Scientist: The target is a bacterial DUF4007 domain-containing protein, with the sequence: MAELVNHALKEPKFKDKELAKPFKYGAPFAAIYRSWLHKTGLAEMGLPLVLTEMGKMVFDNDPTLESDTTKWFLYHELVTDPERAEAWHYFALEFLPKHSTFTKDELLDGLADKLSPHSMQHFSPGSKLNQQIARKIIQVYTESDGFGDLKMIAKDGETFKRLSPKVLGPWKTSAALEKAYR

The starting minibinder is: SSKNEVMWILLLALQLRKFGGSERRLMFAASLFAEVALQYPERTERQIEEIERELGATPEQKRELRAGLREIKEKGDPPPFALAVFLILMAGR

Modelled complex:
Amino acid sequence: MAELVNHALKEPKFKDKELAKPFKYGAPFAAIYRSWLHKTGLAEMGLPLVLTEMGKMVFDNDPTLESDTTKWFLYHELVTDPERAEAWHYFALEFLPKHSTFTKDELLDGLADKLSPHSMQHFSPGSKLNQQIARKIIQVYTESDGFGDLKMIAKDGETFKRLSPKVLGPWKTSAALEKAYR
Amino acid sequence: SSKNEVMWILLLALQLRKFGGSERRLMFAASLFAEVALQYPERTERQIEEIERELGATPEQKRELRAGLREIKEKGDPPPFALAVFLILMAGR
């Protein structure tokens, strides 16, 4: 949120607990929010909060992040680098292309298969972390505070349906670019 | 005043190039521009005229932009190389 960014920039030595205080949230929320700014290319990793050049421009011109163009650029940065956001890269570029419909359990199974080689302790099927990741992915893709307005998926009862936004998603763009520049 | 969505696409694409991203980011921006141009053709034409005026586009640059817009309209797909050239010419100077 733009208010949290403004607060952090005024007090660059604040830790997450201090950053979260004016917004009635705990330190874990501030850390999660900073992680999102990093994953979407708006900020450097860690503390103090340092905006990238893209981040400075976005917060100067679209501080509430409401433009669909801004959201598409943030989405593209979120999903294209598996080292920055592996679960998001997997969902956007590997899972969605193979599943025109899916349930939460199918997503959990896919995430477990993809992530468990890194740590069976944290990413085994049915793990609390894996369930939190799946829930967050669905939340971000369906809610207007996330990317819900880009209409990439829709909920239909217990299932989710892949939609076809006109931008065609980063997996089609990436494949075309890779062919053009091999 | 009113937002120029084409200009915003160009500015974001320029920052991604400066940020050191792959050519994939430029092609993503070209794809987004093509979808906006197909969905709002009259608005896109007006917004491009504003950009051409603001940046002082040459007659050759104007012809290339119109050729690119025509190609998008006729093929229904982003023309990857031509649109990347458009973004570079208008943003990179």

All structures and binding outcomes here are computed predictions, not laboratory measurements.

What happens with L11→F + R24→F in the binder?

Colleague: Beforehand, L11 rests against target M57 and R24 forms a salt bridge with target E178. This candidate is predicted to bind far worse, so the starting design remains the current lead. It has no reliable placement on the target. Losing the charge pair or adding bulky rings could be responsible, but neither mutation can be singled out.

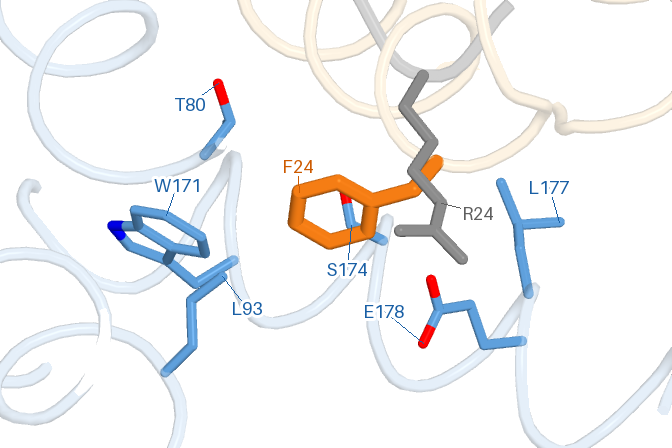
Binder R24→F, with the old side chain gray, the new one orange, and target T80, L93, W171, S174, L177 and E178 blue. Throughout, dashed lines are the polar contacts of just the one model drawn; only those that persist from model to model count as bonds in the text.

Scientist: And L11→K + F19→E, both in the binder's first helix?

Colleague: L11 touches target M57, while F19 has no consistent partner. The modelled interaction gets stronger, and this becomes the current lead. The binder shifts, with K11 grazing target M57 and N61 and E19 grazing target E53 and M54, while binder L12 and R25 lose some packing. Polar side chains may suit this edge of the interface, though such light contacts don't show which mutation helps.

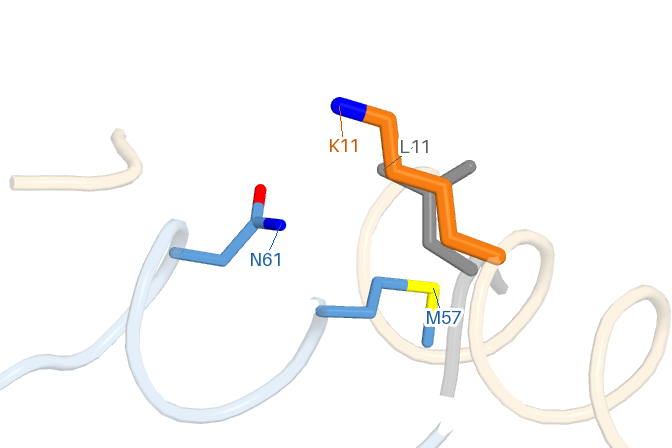
Binder L11→K beside target M57 and N61.

Scientist: What does I9→L do on that background?

Colleague: I9, in the same helix, lies against target T69. The candidate is predicted to bind worse and is dropped. Leucine still meets T69, and the binder moves, bringing its M27 onto target L177. The contacts don't explain the loss.

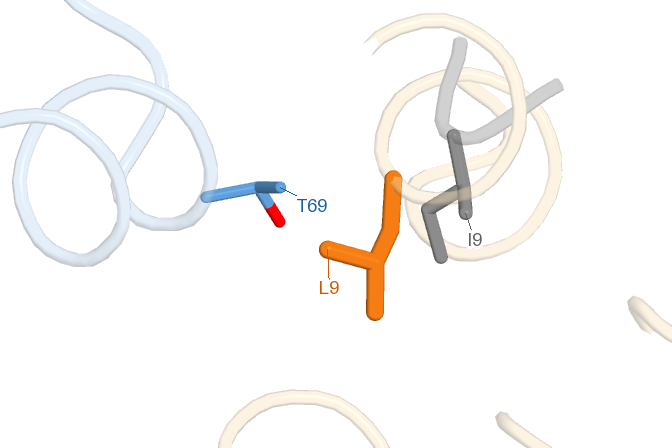
Binder I9→L with target T69.

Scientist: How about Q15→L + R24→E?

Colleague: In the current lead, Q15 sits against target E53, M54 and M57, and R24, in the second helix, against target Y181. The modelled interaction gets much weaker, so neither is kept. L15 retains the same neighbours, while E24 hydrogen-bonds to target S174 and the backbone of A175 in a shifted pose. Those bonds may come at the expense of overall fit, or losing glutamine's polar tip may matter.

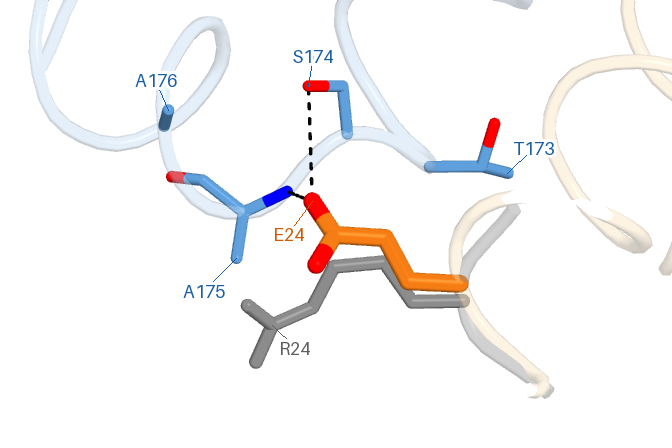
Binder R24→E near target T173, S174, A175 and A176, with the old binder overlaid on the new pose.

Scientist: What about reversing a charge with E5→R?

Colleague: E5, early in the first helix, hydrogen-bonds to target S67 and T69, including the T69 backbone. Predicted binding is far worse, and E5 stays. Arginine only brushes T69, and the binder repositions; a new salt bridge from its K18 to target E53 doesn't compensate. The likely reason is that arginine cannot accept hydrogen bonds as a carboxylate does.

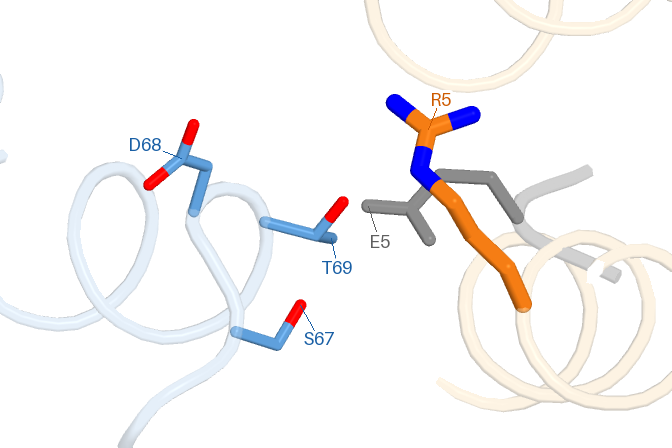
Binder E5→R beside target S67, D68 and T69.

Scientist: And E5→K?

Colleague: This replaces the same glutamate bonded to target S67 and T69. The modelled interaction again gets much weaker, and the candidate is set aside. No dependable pose emerges. Together, the two results suggest that this site needs a hydrogen-bond acceptor and disfavors positive charge.

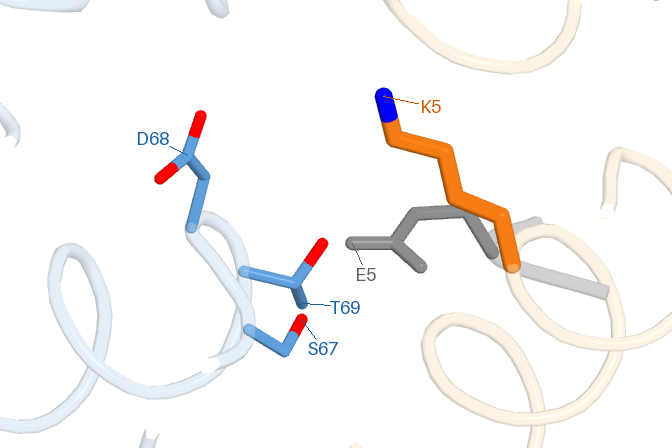
Binder E5→K with target S67, D68 and T69.

Scientist: What comes of R24→P?

Colleague: R24 leans on target Y181. With proline, the binder is predicted to bind better, making this the current lead. P24 also touches Y181, and binder L12 regains target M57 while binder L16 loses target M54. Proline often suits a helix's first turn, so it may help by steadying the start of the second helix.

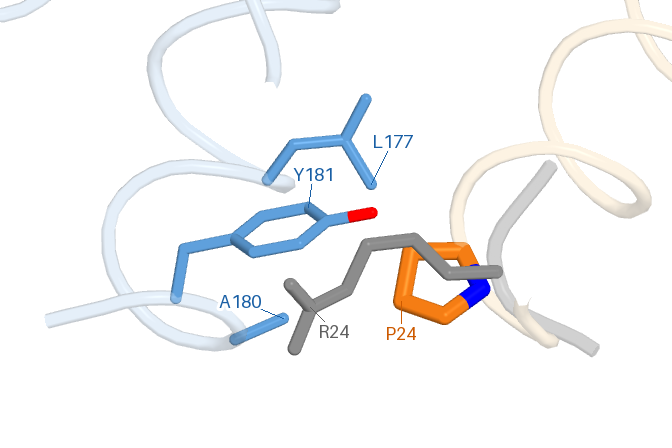
Binder R24→P near target L177, A180 and Y181.

Scientist: How does E19→Y fare?

Colleague: E19 now hydrogen-bonds to the backbone of target M54. The candidate is predicted to bind far worse, so glutamate is retained. Its placement is too uncertain to read contacts from. Plausibly, tyrosine loses that bond and fits poorly where the earlier phenylalanine also found no steady partner.

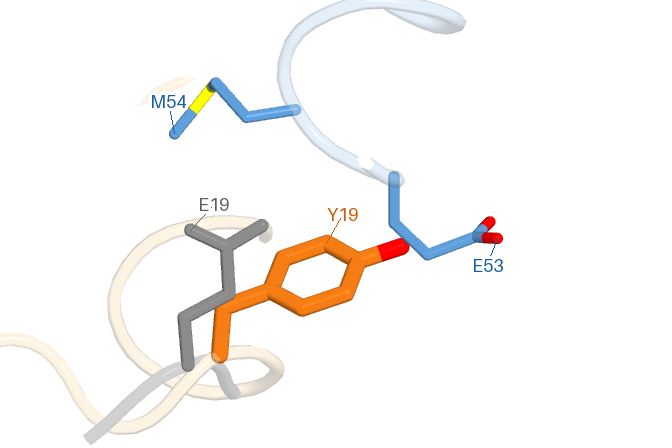
Binder E19→Y near target E53 and M54, with the variant overlaid on the earlier design's pose.

Scientist: What about K11→Y?

Colleague: K11 lies along target M57. The modelled interaction gets weaker, and the current lead stands. Tyrosine still contacts M57, but binder I9 loses target T69 as binder L16 gains target M54. The ring may nudge the first helix out of its preferred seating.

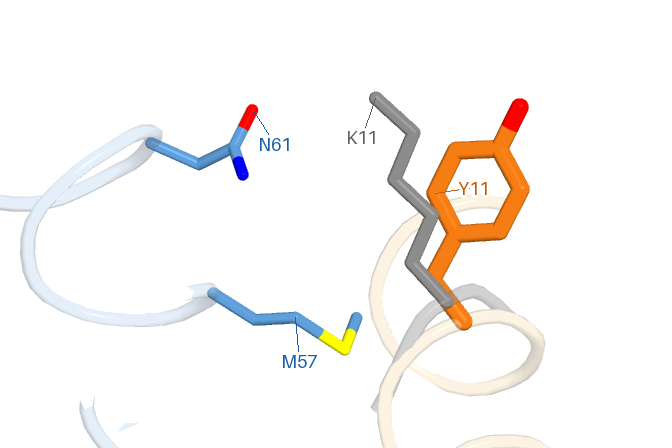
Binder K11→Y beside target M57 and N61.

Scientist: And P79→L, over in the binder's fifth helix?

Colleague: P79 makes no lasting contact with the target. This candidate is predicted to bind better and becomes the current lead. Leucine reaches target A176 and L177. As the pose adjusts, binder E23 forms a salt bridge with target R182, and binder M27 settles against target L177 and E178. The gain could reflect added packing, release of proline's backbone constraint, or both.

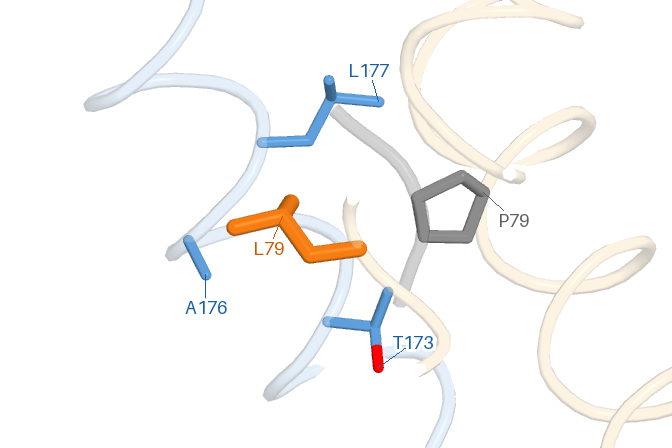
Binder P79→L near target T173, A176 and L177, with the old binder overlaid on the new pose.

Scientist: What does K11→M + M27→F do?

Colleague: K11 contacts target M57, and M27, in the second helix, contacts target L177, E178 and Y181. Predicted binding is about the same, so the pair isn't adopted. Both replacements keep those partners, suggesting that methionine can mimic lysine's flexible stem and that position 27 has room for a ring.

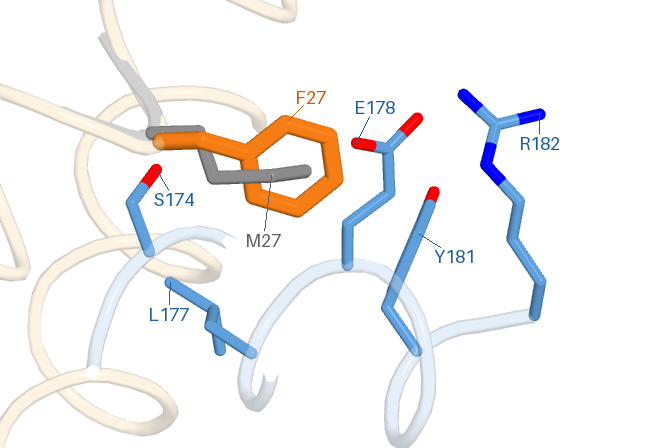
Binder M27→F among target S174, L177, E178, Y181 and R182.

Scientist: How about L79→Q?

Colleague: L79 covers target A176 and L177. The modelled interaction is essentially unchanged, and leucine stays. Glutamine keeps only A176, while binder V36 picks up target T69. A strongly hydrophobic side chain therefore seems unnecessary at position 79.

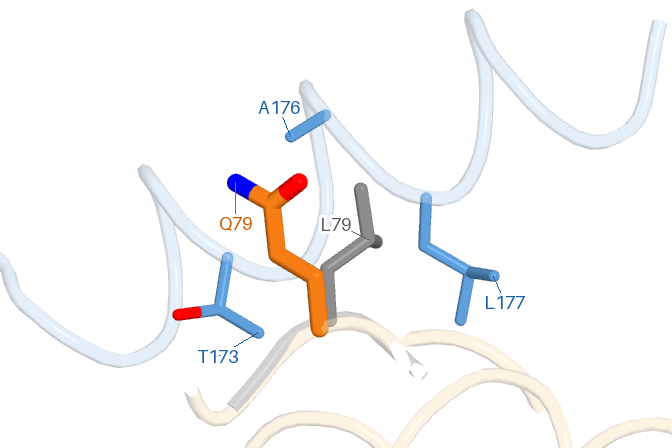
Binder L79→Q with target T173, A176 and L177.

Scientist: What happens with L12→N + P78→T?

Colleague: L12 nestles against target M57 and F73, while P78, in the fifth helix, only skims target T173. The candidate is predicted to bind worse and isn't carried forward. N12 keeps both neighbours and T78 hydrogen-bonds to T173. Despite some new packing elsewhere, binder W8 loses target M57 and T69 and its hydrogen bond to target T70. A polar amide in this greasy patch may unsettle W8, although the two mutations aren't separated.

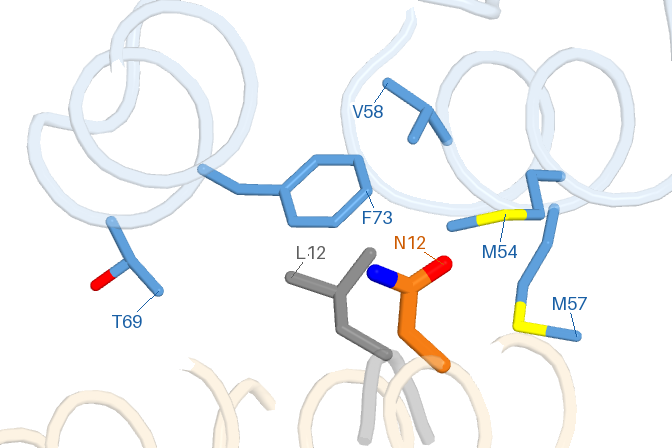
Binder L12→N among target M54, M57, V58, T69 and F73.

Scientist: And L87→F?

Colleague: L87, further along the fifth helix, touches target Y181. There is little change in predicted binding, so the current lead holds. Phenylalanine meets the same tyrosine, as binder E23 now does, while binder R25 loses target T80. Either hydrophobic side chain appears adequate.

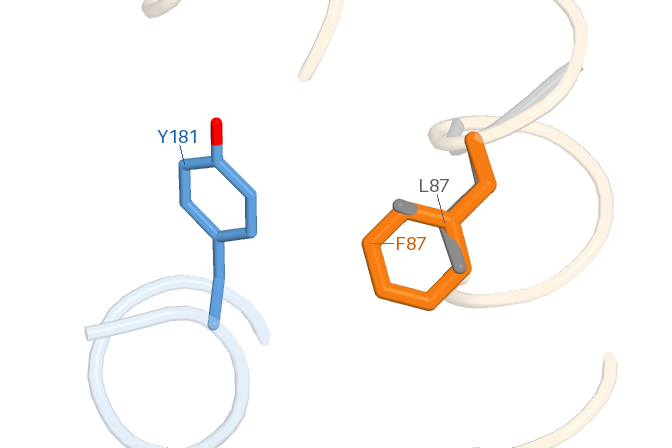
Binder L87→F beside target Y181.

Scientist: What about E35→K + F86→Y?

Colleague: E35, in the second helix, lies against target G169, P170 and T173 and hydrogen-bonds to T173. F86 contacts target L177 and Y181. The modelled interaction stays roughly level, and neither mutation is kept. K35 touches just P170, Y86 keeps both partners, and the salt bridge from binder E23 to target R182 disappears along with some packing. That bridge and the T173 bond seem dispensable.

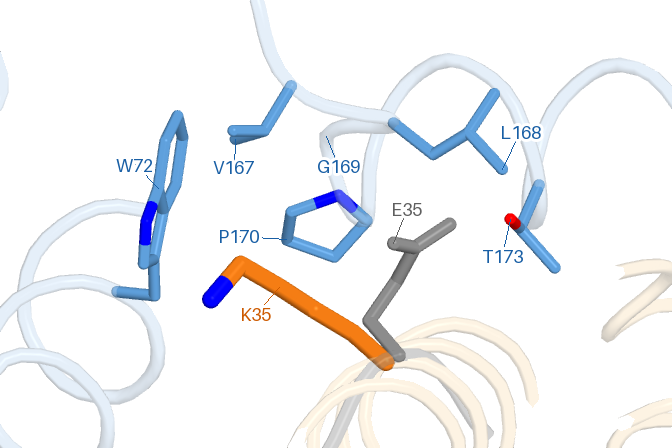
Binder E35→K near target W72, V167, L168, G169, P170 and T173.

Scientist: How does E35→S + L79→F compare?

Colleague: E35 again starts on target G169, P170 and T173, and L79 on target A176 and L177. This candidate is predicted to bind about as well as the current lead, which remains in place. Serine keeps P170, which binder S31 also reaches, and phenylalanine keeps leucine's partners. Both positions appear to accept a range of sizes.

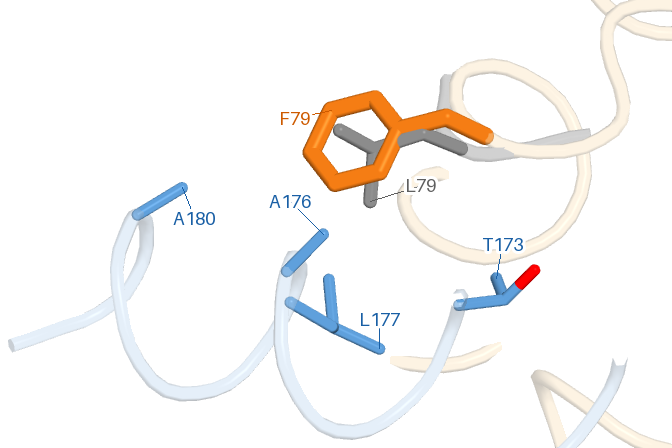
Binder L79→F with target T173, A176, L177 and A180.

Scientist: What does L12→V do?

Colleague: L12 spans target M57 and F73. Predicted binding hardly moves, and leucine is retained. The shorter valine loses M57 but still reaches F73, so a nonpolar contact with that ring may be enough.

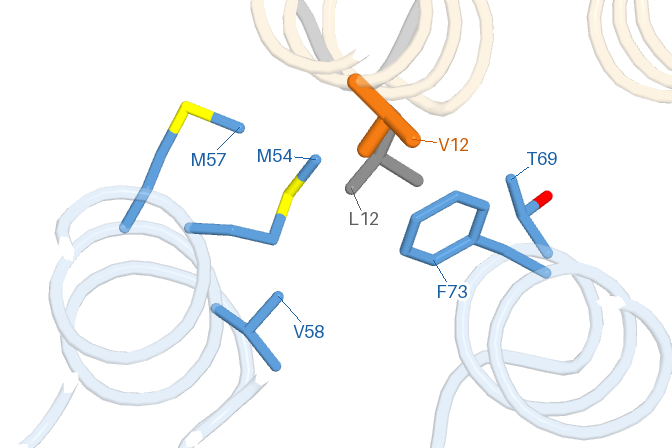
Binder L12→V among target M54, M57, V58, T69 and F73.

Scientist: And Q15→N + F86→G?

Colleague: Q15 rests on target M54 and M57, and F86 on target L177 and Y181. The modelled interaction is much the same, so the current lead is unchanged. Asparagine keeps both methionines, glycine makes no steady contact, and binder V36 gains target T69. The F86 ring may contribute less than its contacts imply, unless the other changes offset its loss.

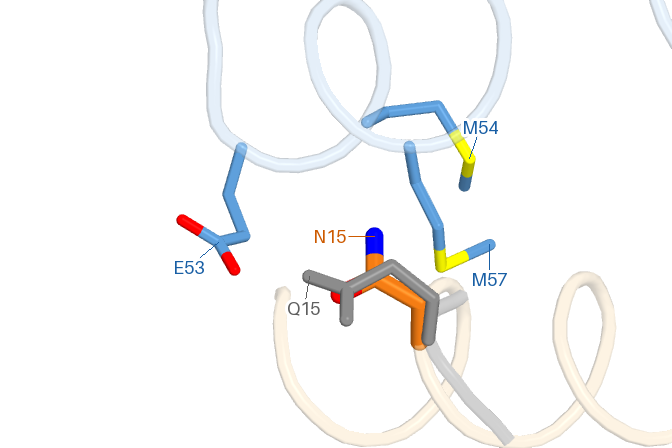
Binder Q15→N beside target E53, M54 and M57.

Scientist: Which candidate is best overall?

Colleague: The one carrying L11→K + F19→E + R24→P + P79→L. It is predicted to bind far better than the start, with a confidently modelled interface. Its sequence is: SSKNEVMWILKLALQLRKEGGSEPRLMFAASLFAEVALQYPERTERQIEEIERELGATPEQKRELRAGLREIKEKGDPLPFALAVFLILMAGR

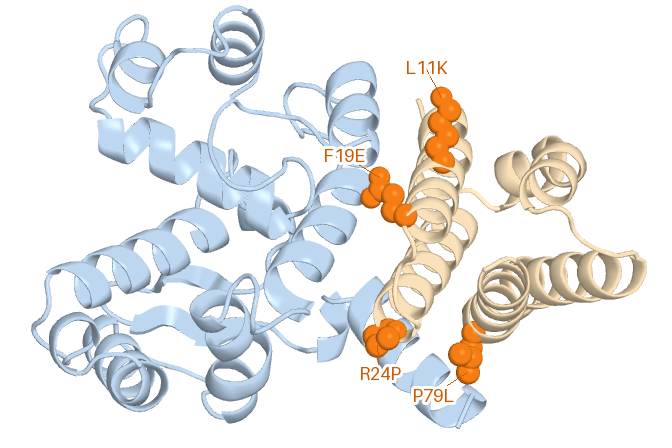
The whole final complex, with the target pale blue, the binder pale orange, and side chains that differ from the start as orange spheres.

Scientist: So what does this target want from a binder?

Colleague: On the binder's first helix, the predictions favor glutamate at 5, bonding to target S67 and T69, and at 19, bonding to the target's M54 backbone. Between them, binder W8, I9 and a nonpolar residue at 12 cover the target surface around M57, T69 and F73, with a flexible chain such as lysine at 11.

On the second helix, they favor proline at 24. Binder F28 and L32 lie against target W72 and P170, though, like W8, they are never varied. Binder positions 27 and 87 meet the target's L177 and Y181 patch with either aliphatic or aromatic side chains. At binder position 79, leucine, glutamine or phenylalanine seems preferable to proline, while 35 and 86 look permissive.

The predictions argue against positive charge at binder position 5, leucine at 9 and tyrosine at 11 or 19. Less certainly, because they appear only in pairs, they disfavor asparagine at 12 and phenylalanine or glutamate at 24.